# Fitting a nanobody to a type IV pilus biogenesis protein

How can a binder grip a surface that offers so little to hold? This site, on a type IV pilus biogenesis protein from Rhodobacterales, consisted largely of strands and neighbouring loops rich in small or aliphatic residues. A nanobody had to cover those side chains while satisfying the polar backbone between them.

Target sequence: MTQSTPAPSNATTAQAATQENTLPLTGVTLIGTVIAPSGPTAFVRLARGAVKRVTPGDRINGAIVAAIGEGTLHLQRGSSVTALTMPGS

Starting nanobody: EVQLVESGGGVVQPGGSLRLSCVASRILSSDNPMAWYRQTPGNQRDWLATILSGNIKVYADSVKGRFTVSRDNAKNTVYLQMNSLRPEDTALYYCRDLNDGYWGQGTLVTVSS

Predicted structure:
Amino acid sequence: MTQSTPAPSNATTAQAATQENTLPLTGVTLIGTVIAPSGPTAFVRLARGAVKRVTPGDRINGAIVAAIGEGTLHLQRGSSVTALTMPGS
Amino acid sequence: EVQLVESGGGVVQPGGSLRLSCVASRILSSDNPMAWYRQTPGNQRDWLATILSGNIKVYADSVKGRFTVSRDNAKNTVYLQMNSLRPEDTALYYCRDLNDGYWGQGTLVTVSS
């Protein structure tokens, strides 16, 4: 709990989980959305370049994927809501 | 661990209105993102709307302008107001706690003359 527990120097498993929950949403880019009968899907590029496919209820860097529209993605972490839109639609 | 109970479903004529309720078995944070889905036989559940922190509301295009999601935190309840109902809105309606992934058991809405 002290000061250093979220620090990256701790056990690998705890460090990985902590870092995912604290990673910023800066650099996360919405690159696509697909509307399907089972629900919408979004494709995002993470800051490090990886592409992730998400649906409502999934998480990105600890934020909840709360809603997906055509060309839009809403993320929520705690009480903070971030809306991503497709570049240059 | 959390149980969600939907209610308010029923039979209504086209053009009619219904209000669905979703009550959680324990108090959820007023910031908790809550969503509504619906399911017809043989199909997967369709996402309809989410109410996020700050009373931000997002809707699927198929229901935008006809459905309104809302929340009464004092009653630990999320609502779905459905107006201008059509026969294609006939489905089993579910609420979902997006924070922990819990689903309700559903409430049936039938729109027919």

All structures and binding outcomes here came from computational prediction, and none was measured in an experiment. Residues are numbered sequentially along each chain, not by an antibody scheme.

In the starting model, the nanobody's CDR2 loop lay over target Ala66, Ala67, His74 and Val81. CDR1 met target Gln76 and Ser79, while CDR3 reached target Pro56, Arg59 and Ile64. Each candidate carried substitutions in the nanobody and was compared with the best design so far, the incumbent, which stayed in place unless bettered.

## p.Pro33Ser and p.Leu52Thr

Pro33 in CDR1 rested on target Ile64 and Gln76, and Leu52 in CDR2 on target Ala66, Gln76 and Val81. The predicted effect on affinity was severely detrimental. No reliable pose emerged, perhaps because small polar residues covered this largely nonpolar patch poorly.

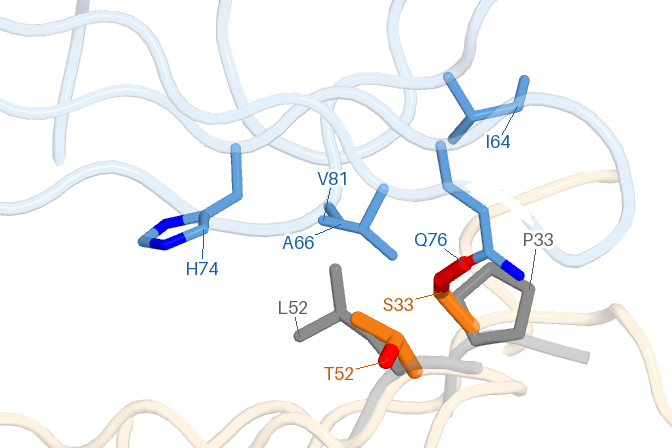
The sites of p.Pro33Ser and p.Leu52Thr near target Ile64, Ala66, Gln76 and Val81, with old side chains gray, new ones orange and target residues blue. Dashes in these pictures mark polar contacts in a single prediction; a bond that most other predictions lack is treated as absent in the text.

## p.Asp31Tyr and p.Thr50Trp

Asp31 in CDR1 touched target Ser79 and hydrogen-bonded through its backbone to target Gln76. Thr50 in CDR2 lay against target Ala66 and bonded to its backbone. The variant was predicted to be strongly affinity-lowering. It could not be placed with confidence, and either aromatic ring may have been too bulky.

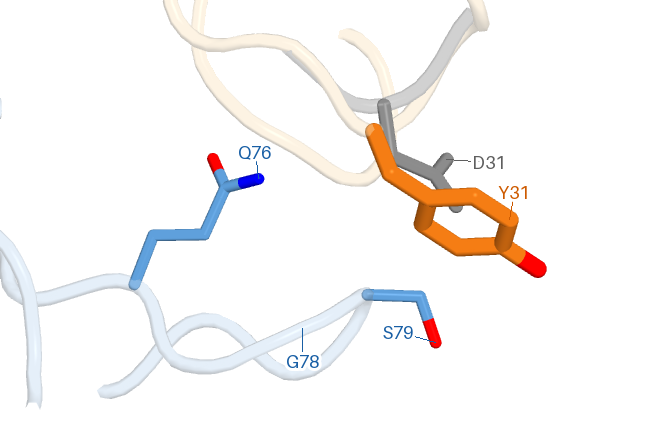
The p.Asp31Tyr substitution, overlaid on the earlier pose, near target Gln76 and Ser79.

## p.Thr50Leu and p.Val58Ile

Thr50 held the backbone of target Ala66, while Val58 in CDR2 touched target Ala67 and His74. With these substitutions, the binder was predicted to fall far short of the incumbent. Its pose was uncertain. Leucine lacks threonine's hydroxyl, a plausible cost, though the paired change prevented firm attribution.

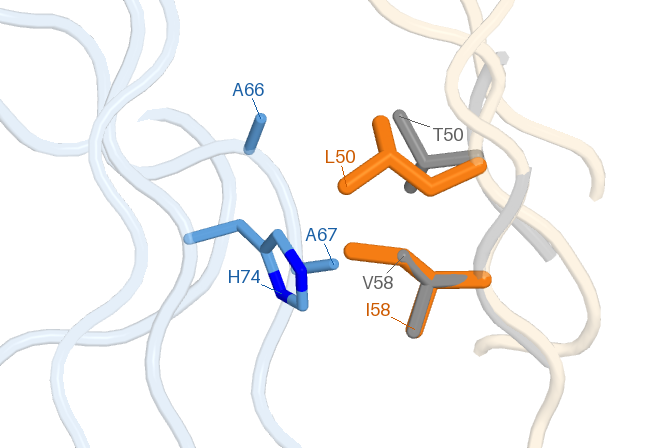
The p.Thr50Leu and p.Val58Ile substitutions, overlaid on the earlier pose, near target Ala66, Ala67 and His74.

## p.Pro33Met and p.Asn99Leu

Pro33 and the CDR3 residue Asn99 both touched target Ile64, and the Asn99 backbone bonded to target Arg59. The computed verdict was heavily destabilizing for binding. No dependable arrangement was found. Both replacements were hydrophobic, suggesting that nonpolar character alone was insufficient here.

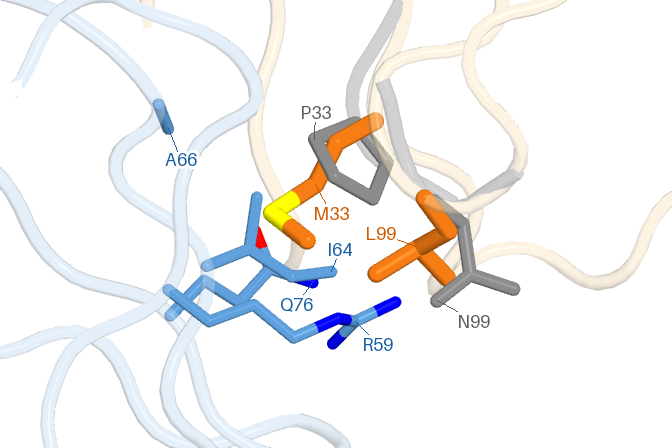
The p.Pro33Met and p.Asn99Leu substitutions, overlaid on the earlier pose, near target Arg59, Ile64 and Gln76.

## p.Leu52Gly and p.Ser53Asn

Leu52 covered target Ala66, Gln76 and Val81, and its neighbour Ser53 hydrogen-bonded to target Gln76 and Ser79. The expected effect on affinity was detrimental. The nanobody adopted a different pose, with Gly52 making no lasting contact and Asn53 only grazing target Ile35, Pro40 and Ile68. Removing the leucine side chain may have unseated CDR2.

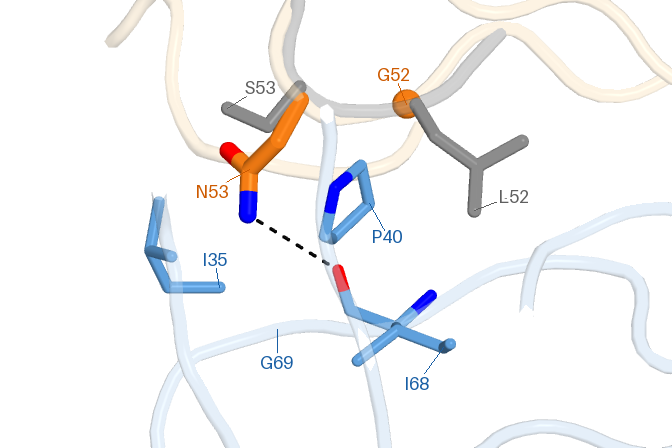
The p.Leu52Gly and p.Ser53Asn substitutions, with the old binder overlaid on the new pose, near target Ile35, Pro40 and Ile68.

## p.Pro33Trp and p.Leu98Tyr

Pro33 lay on target Ile64 and Gln76, and Leu98 in CDR3 on target Ala66. This variant was modelled as sharply affinity-lowering. No trustworthy pose resulted, possibly because the large rings could not fit over the same stretch of strand.

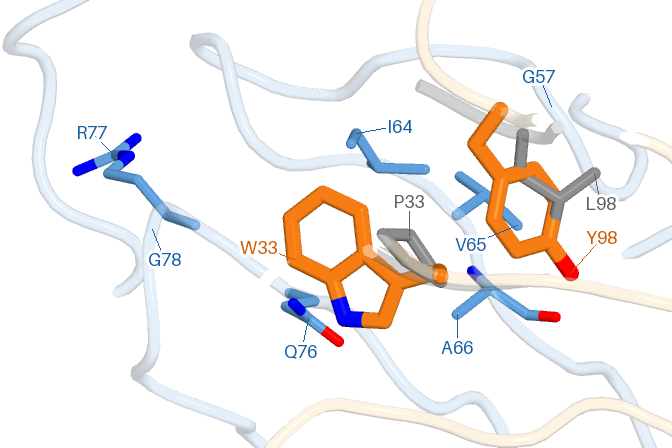
The p.Pro33Trp and p.Leu98Tyr substitutions, overlaid on the earlier pose, near target Ile64, Ala66 and Gln76.

## p.Ser53Ala and p.Asn99Arg

Ser53 bonded to target Gln76 and Ser79, while Asn99 engaged target Arg59 and Ile64. With this pair in place, the binder was predicted to outbind the incumbent, and it took over that role.

Ala53 kept the backbone bond to target Gln76 and still touched target Ser79, while Arg99 reproduced the asparagine's contacts. The hydrogen bond from position 53 to target Ser79 vanished, but nanobody Asp31 gained one to that residue. This exchange may have helped, although neither substitution was tested alone.

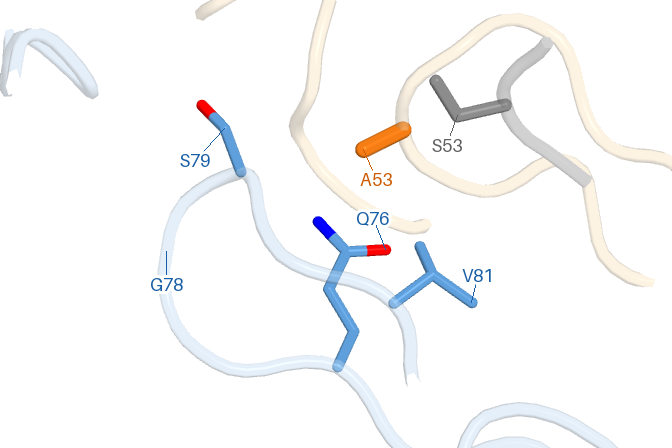
The p.Ser53Ala substitution near target Gln76, Ser79 and Val81.

## p.Asp31Asn and p.Leu52Val

Asp31 now bonded to target Gln76 and Ser79, and Leu52 touched target Ala66 and Val81. The predicted verdict was destabilizing for binding. Val52 kept those contacts, but Asn31 lost the bond to target Ser79, and framework Trp47 slipped off target Pro56 and Ala67. Neutral asparagine may have been a weaker hydrogen-bond acceptor than aspartate.

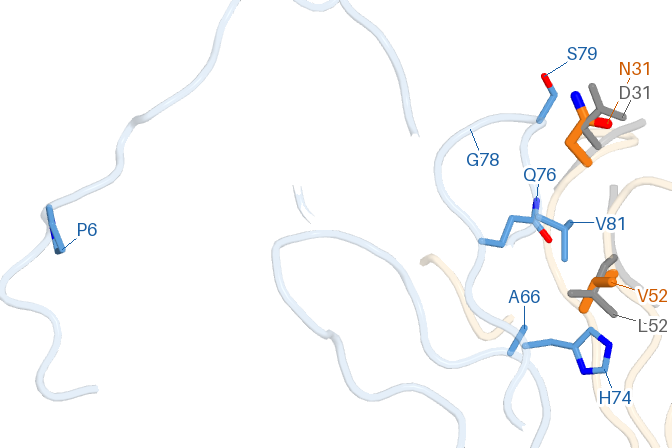
The p.Asp31Asn and p.Leu52Val substitutions near target Ala66, Gln76, Ser79 and Val81.

## p.Asp31Thr and p.Val58Pro

Asp31 engaged target Gln76 and Ser79, and Val58 met target Ala67 and His74. The computed effect on affinity was very detrimental. Pro58 retained the valine's partners, but Thr31 made no hydrogen bond to target Ser79, and nanobody Trp47 left target Pro56. Proline, lacking a backbone NH, may also have disturbed the nanobody's own strand.

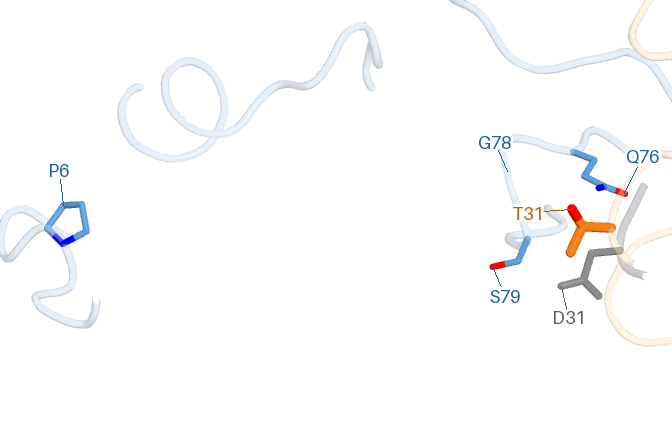
The p.Asp31Thr substitution near target Gln76, Gly78 and Ser79.

## p.Val58Phe

Val58 sat against target Ala67 and His74. Its replacement was predicted to be affinity-lowering. Phe58 touched the same residues, so the contacts did not explain the decline.

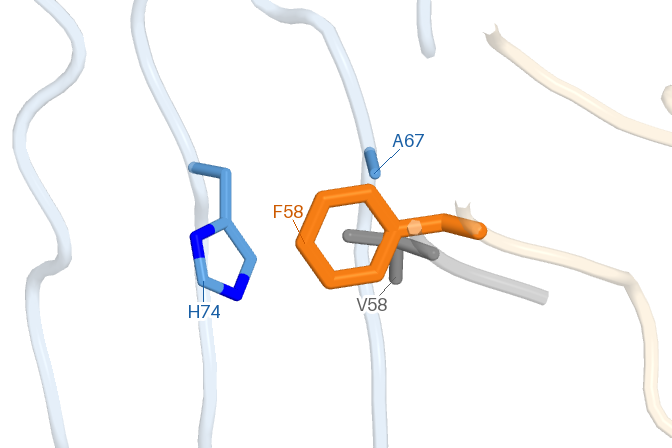
The p.Val58Phe substitution near target Ala67 and His74.

## p.Leu52Val and p.Val58Phe

Leu52 lay on target Ala66 and Val81, and Val58 on target Ala67 and His74. With both changed, the binder was expected to outperform the incumbent, which it replaced.

Val52 withdrew from target Ala66 but kept target Val81, while Phe58 extended onto target Ala66. Nanobody Leu98 moved from target Ala66 to target Gly57 and Ile64. Since Phe58 had been unfavourable alone, the shorter residue at 52 probably made room for its ring. Neighbouring side chains can behave differently together than apart.

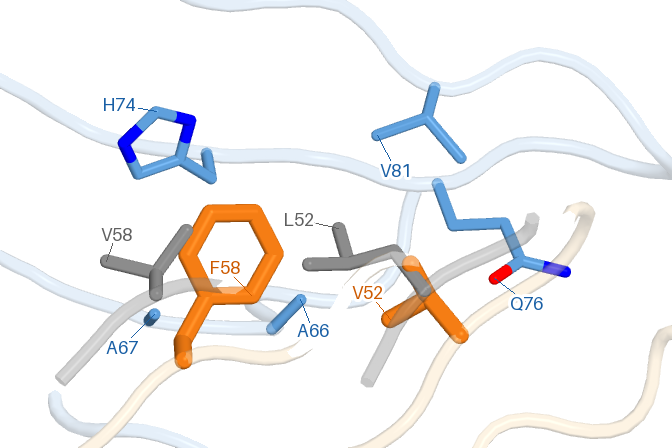
The p.Leu52Val and p.Val58Phe substitutions near target Ala66, Ala67, His74 and Val81.

## p.Ile56Ala and p.Arg99Thr

Ile56 in CDR2 touched target Val81, while Arg99 lay on target Ile64 and bonded through its backbone to target Arg59. The modelled verdict was roughly neutral for binding, and the incumbent stayed. Ala56 lost steady contact, and Thr99 kept only the backbone bond, suggesting that both original side chains were peripheral.

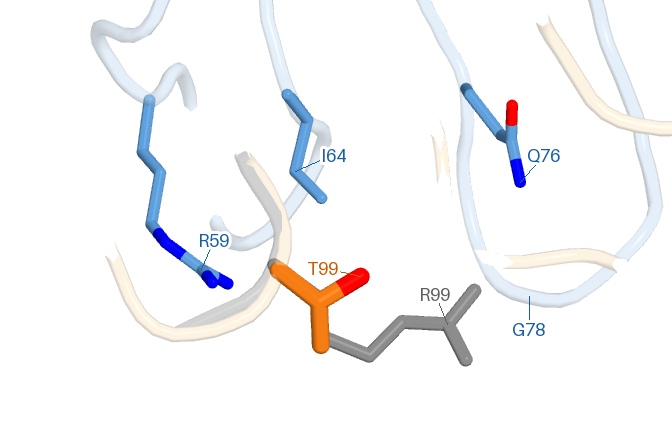
The p.Arg99Thr substitution near target Arg59 and Ile64.

## p.Thr50Tyr and p.Leu98Asn

Thr50 bonded to target Ala66, and Leu98 covered target Gly57 and Ile64. The predicted effect on affinity was strongly detrimental.

The pose shifted. Tyr50 bonded to the backbone of target Ile68 and Asn98 to that of target Ala66, but nanobody Pro33 left target Ile64 and Gln76, and Asp31 lost its bond to target Ser79. The new hydrogen bonds apparently could not repay the displacement of CDR1.

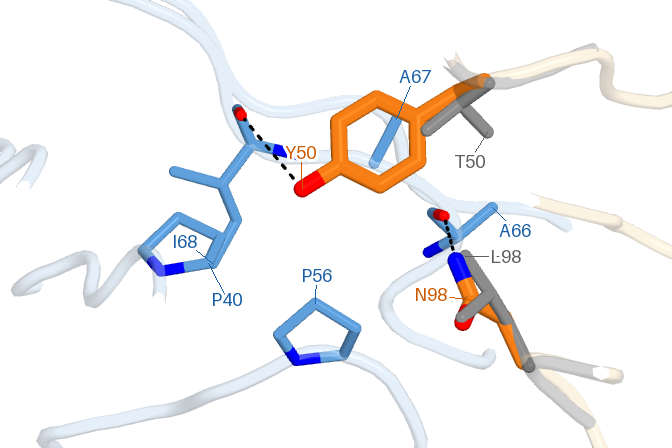
The p.Thr50Tyr and p.Leu98Asn substitutions, with the old binder overlaid on the new pose, near target Pro56, Ala66 and Ile68.

## p.Pro33Leu

Pro33 rested on target Ile64 and Gln76. This single substitution was computed to be severely affinity-lowering. Leu33 kept both partners, yet nanobody Asp31 lost its bond to target Ser79, Ile56 left target Val81 and Leu98 left target Ile64. Proline's compact, rigid ring probably set the seating of CDR1, consistent with the earlier serine, methionine and tryptophan candidates.

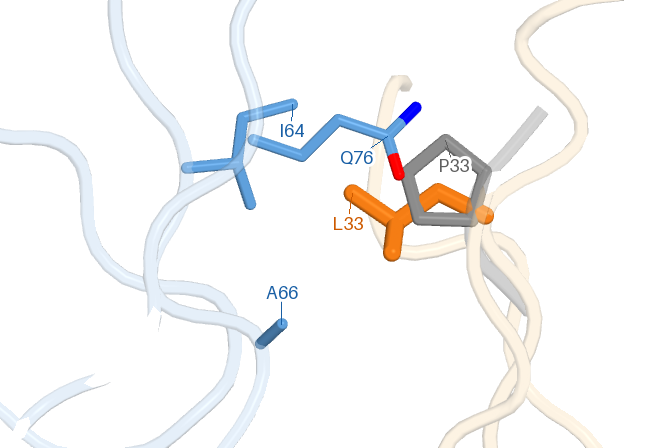
The p.Pro33Leu substitution near target Ile64, Ala66 and Gln76.

## p.Phe58Tyr and p.Leu98Val

Phe58 spanned target Ala66, Ala67 and His74, and Leu98 touched target Gly57 and Ile64. With these changes, the binder was predicted to trail the incumbent badly.

Tyr58 hydrogen-bonded to target His74 and Val98 touched target Pro56, but the pose moved. Nanobody Asp31 lost its bond to target Ser79, as did framework Tyr37 to the backbone of target Pro56. Either the added hydroxyl or the shorter side chain could have prompted the shift.

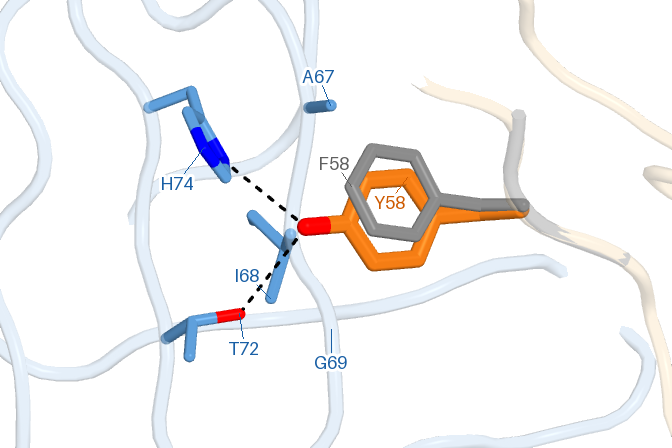
The p.Phe58Tyr substitution, with the old binder overlaid on the new pose, near target Ala67, Gly69 and His74.

## p.Thr50Lys and p.Leu98Val

Thr50 met target Ala66, and Leu98 met target Gly57 and Ile64. The expected verdict was highly destabilizing for binding. No credible pose was obtained. Like the other replacements at 50, lysine was larger than threonine and may not have fitted against the strand.

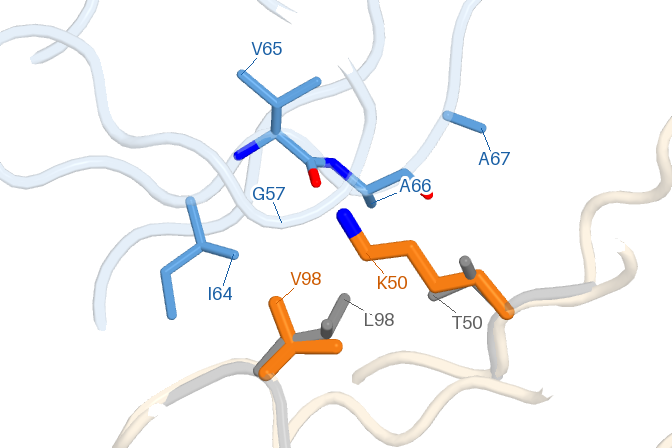
The p.Thr50Lys and p.Leu98Val substitutions, overlaid on the earlier pose, near target Gly57, Ile64 and Ala66.

## p.Val52Ile and p.Leu98Ala

Val52 touched target Val81, while Leu98 lay over target Gly57 and Ile64. The modelled effect on affinity was detrimental.

Ile52 added contacts with target Ala66 and His74, but Ala98 scarcely reached the leucine's partners. The pose shifted, breaking the bonds from nanobody Asp31 and Tyr37 to the target. Renewed crowding near Phe58, a gap at 98, or both could have been responsible.

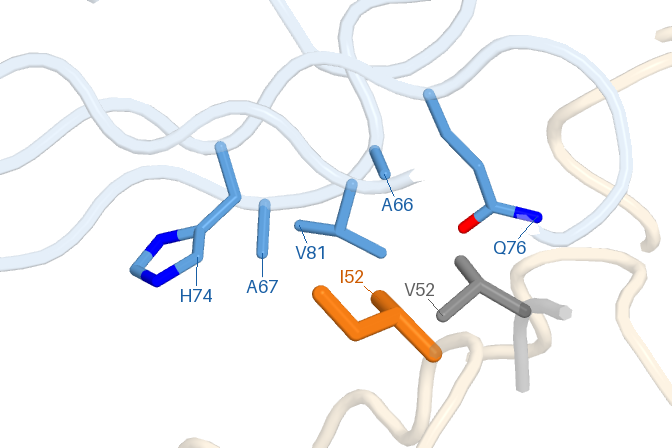
The p.Val52Ile substitution near target Ala66, His74 and Val81.

## p.Leu98Met

Leu98 contacted target Gly57 and Ile64. The variant was predicted to be affinity-enhancing and became the incumbent. Met98 lay against target Pro56 instead. Val98 and Asn98 had also reached that proline, so the contact alone did not explain the gain. Methionine's long, unbranched chain may have fitted there without displacing the rest of the nanobody.

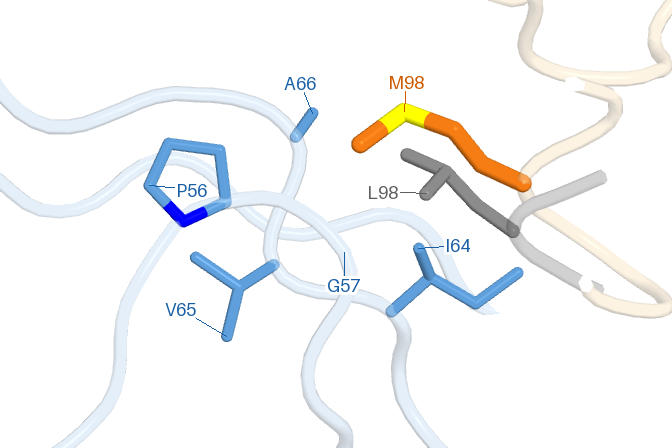
The p.Leu98Met substitution near target Pro56, Gly57 and Ile64.

## What the predictions favored

The best design combined p.Leu52Val, p.Ser53Ala, p.Val58Phe, p.Leu98Met and p.Asn99Arg. It was predicted to bind far better than the starting nanobody, with a confidently modelled interface.

Final nanobody: EVQLVESGGGVVQPGGSLRLSCVASRILSSDNPMAWYRQTPGNQRDWLATIVAGNIKFYADSVKGRFTVSRDNAKNTVYLQMNSLRPEDTALYYCRDMRDGYWGQGTLVTVSS

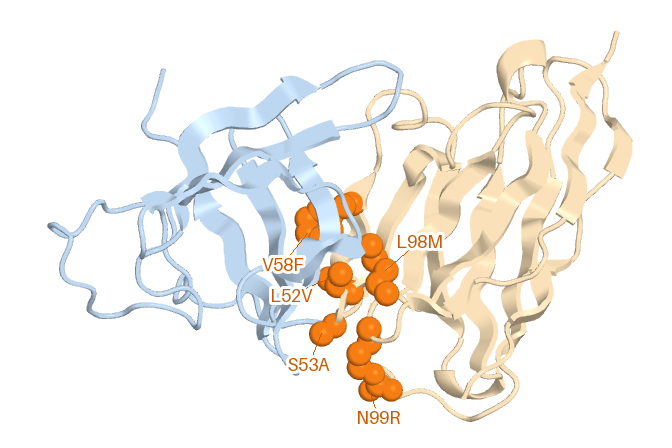
The whole final complex, with the target pale blue, the binder pale orange and side chains that differ from the start as orange spheres.

The predictions favored keeping a compact core: nanobody Pro33 on target Ile64 and Gln76, Thr50 bonded to the backbone of target Ala66, and Asp31 bonded to target Ser79. The case for Pro33 was clearest, since the other two were only changed in pairs. Framework Tyr37 and Trp47 supported the interface around target Pro56 but were never varied.

Around that core, the models preferred fitted nonpolar side chains: a small Val52 on target Val81 together with Phe58 on target Ala67 and His74, and a flexible Met98 against target Pro56. Positions 53 and 99 supplied backbone hydrogen bonds to target Gln76 and Arg59, with alanine sufficient at 53. The side chains at 56 and 99 seemed more forgiving.

The predictions argued against replacing Pro33, enlarging position 50, introducing Phe58 beside Leu52, or shortening position 98, and against any new hydrogen bond that came at the cost of shifting the pose.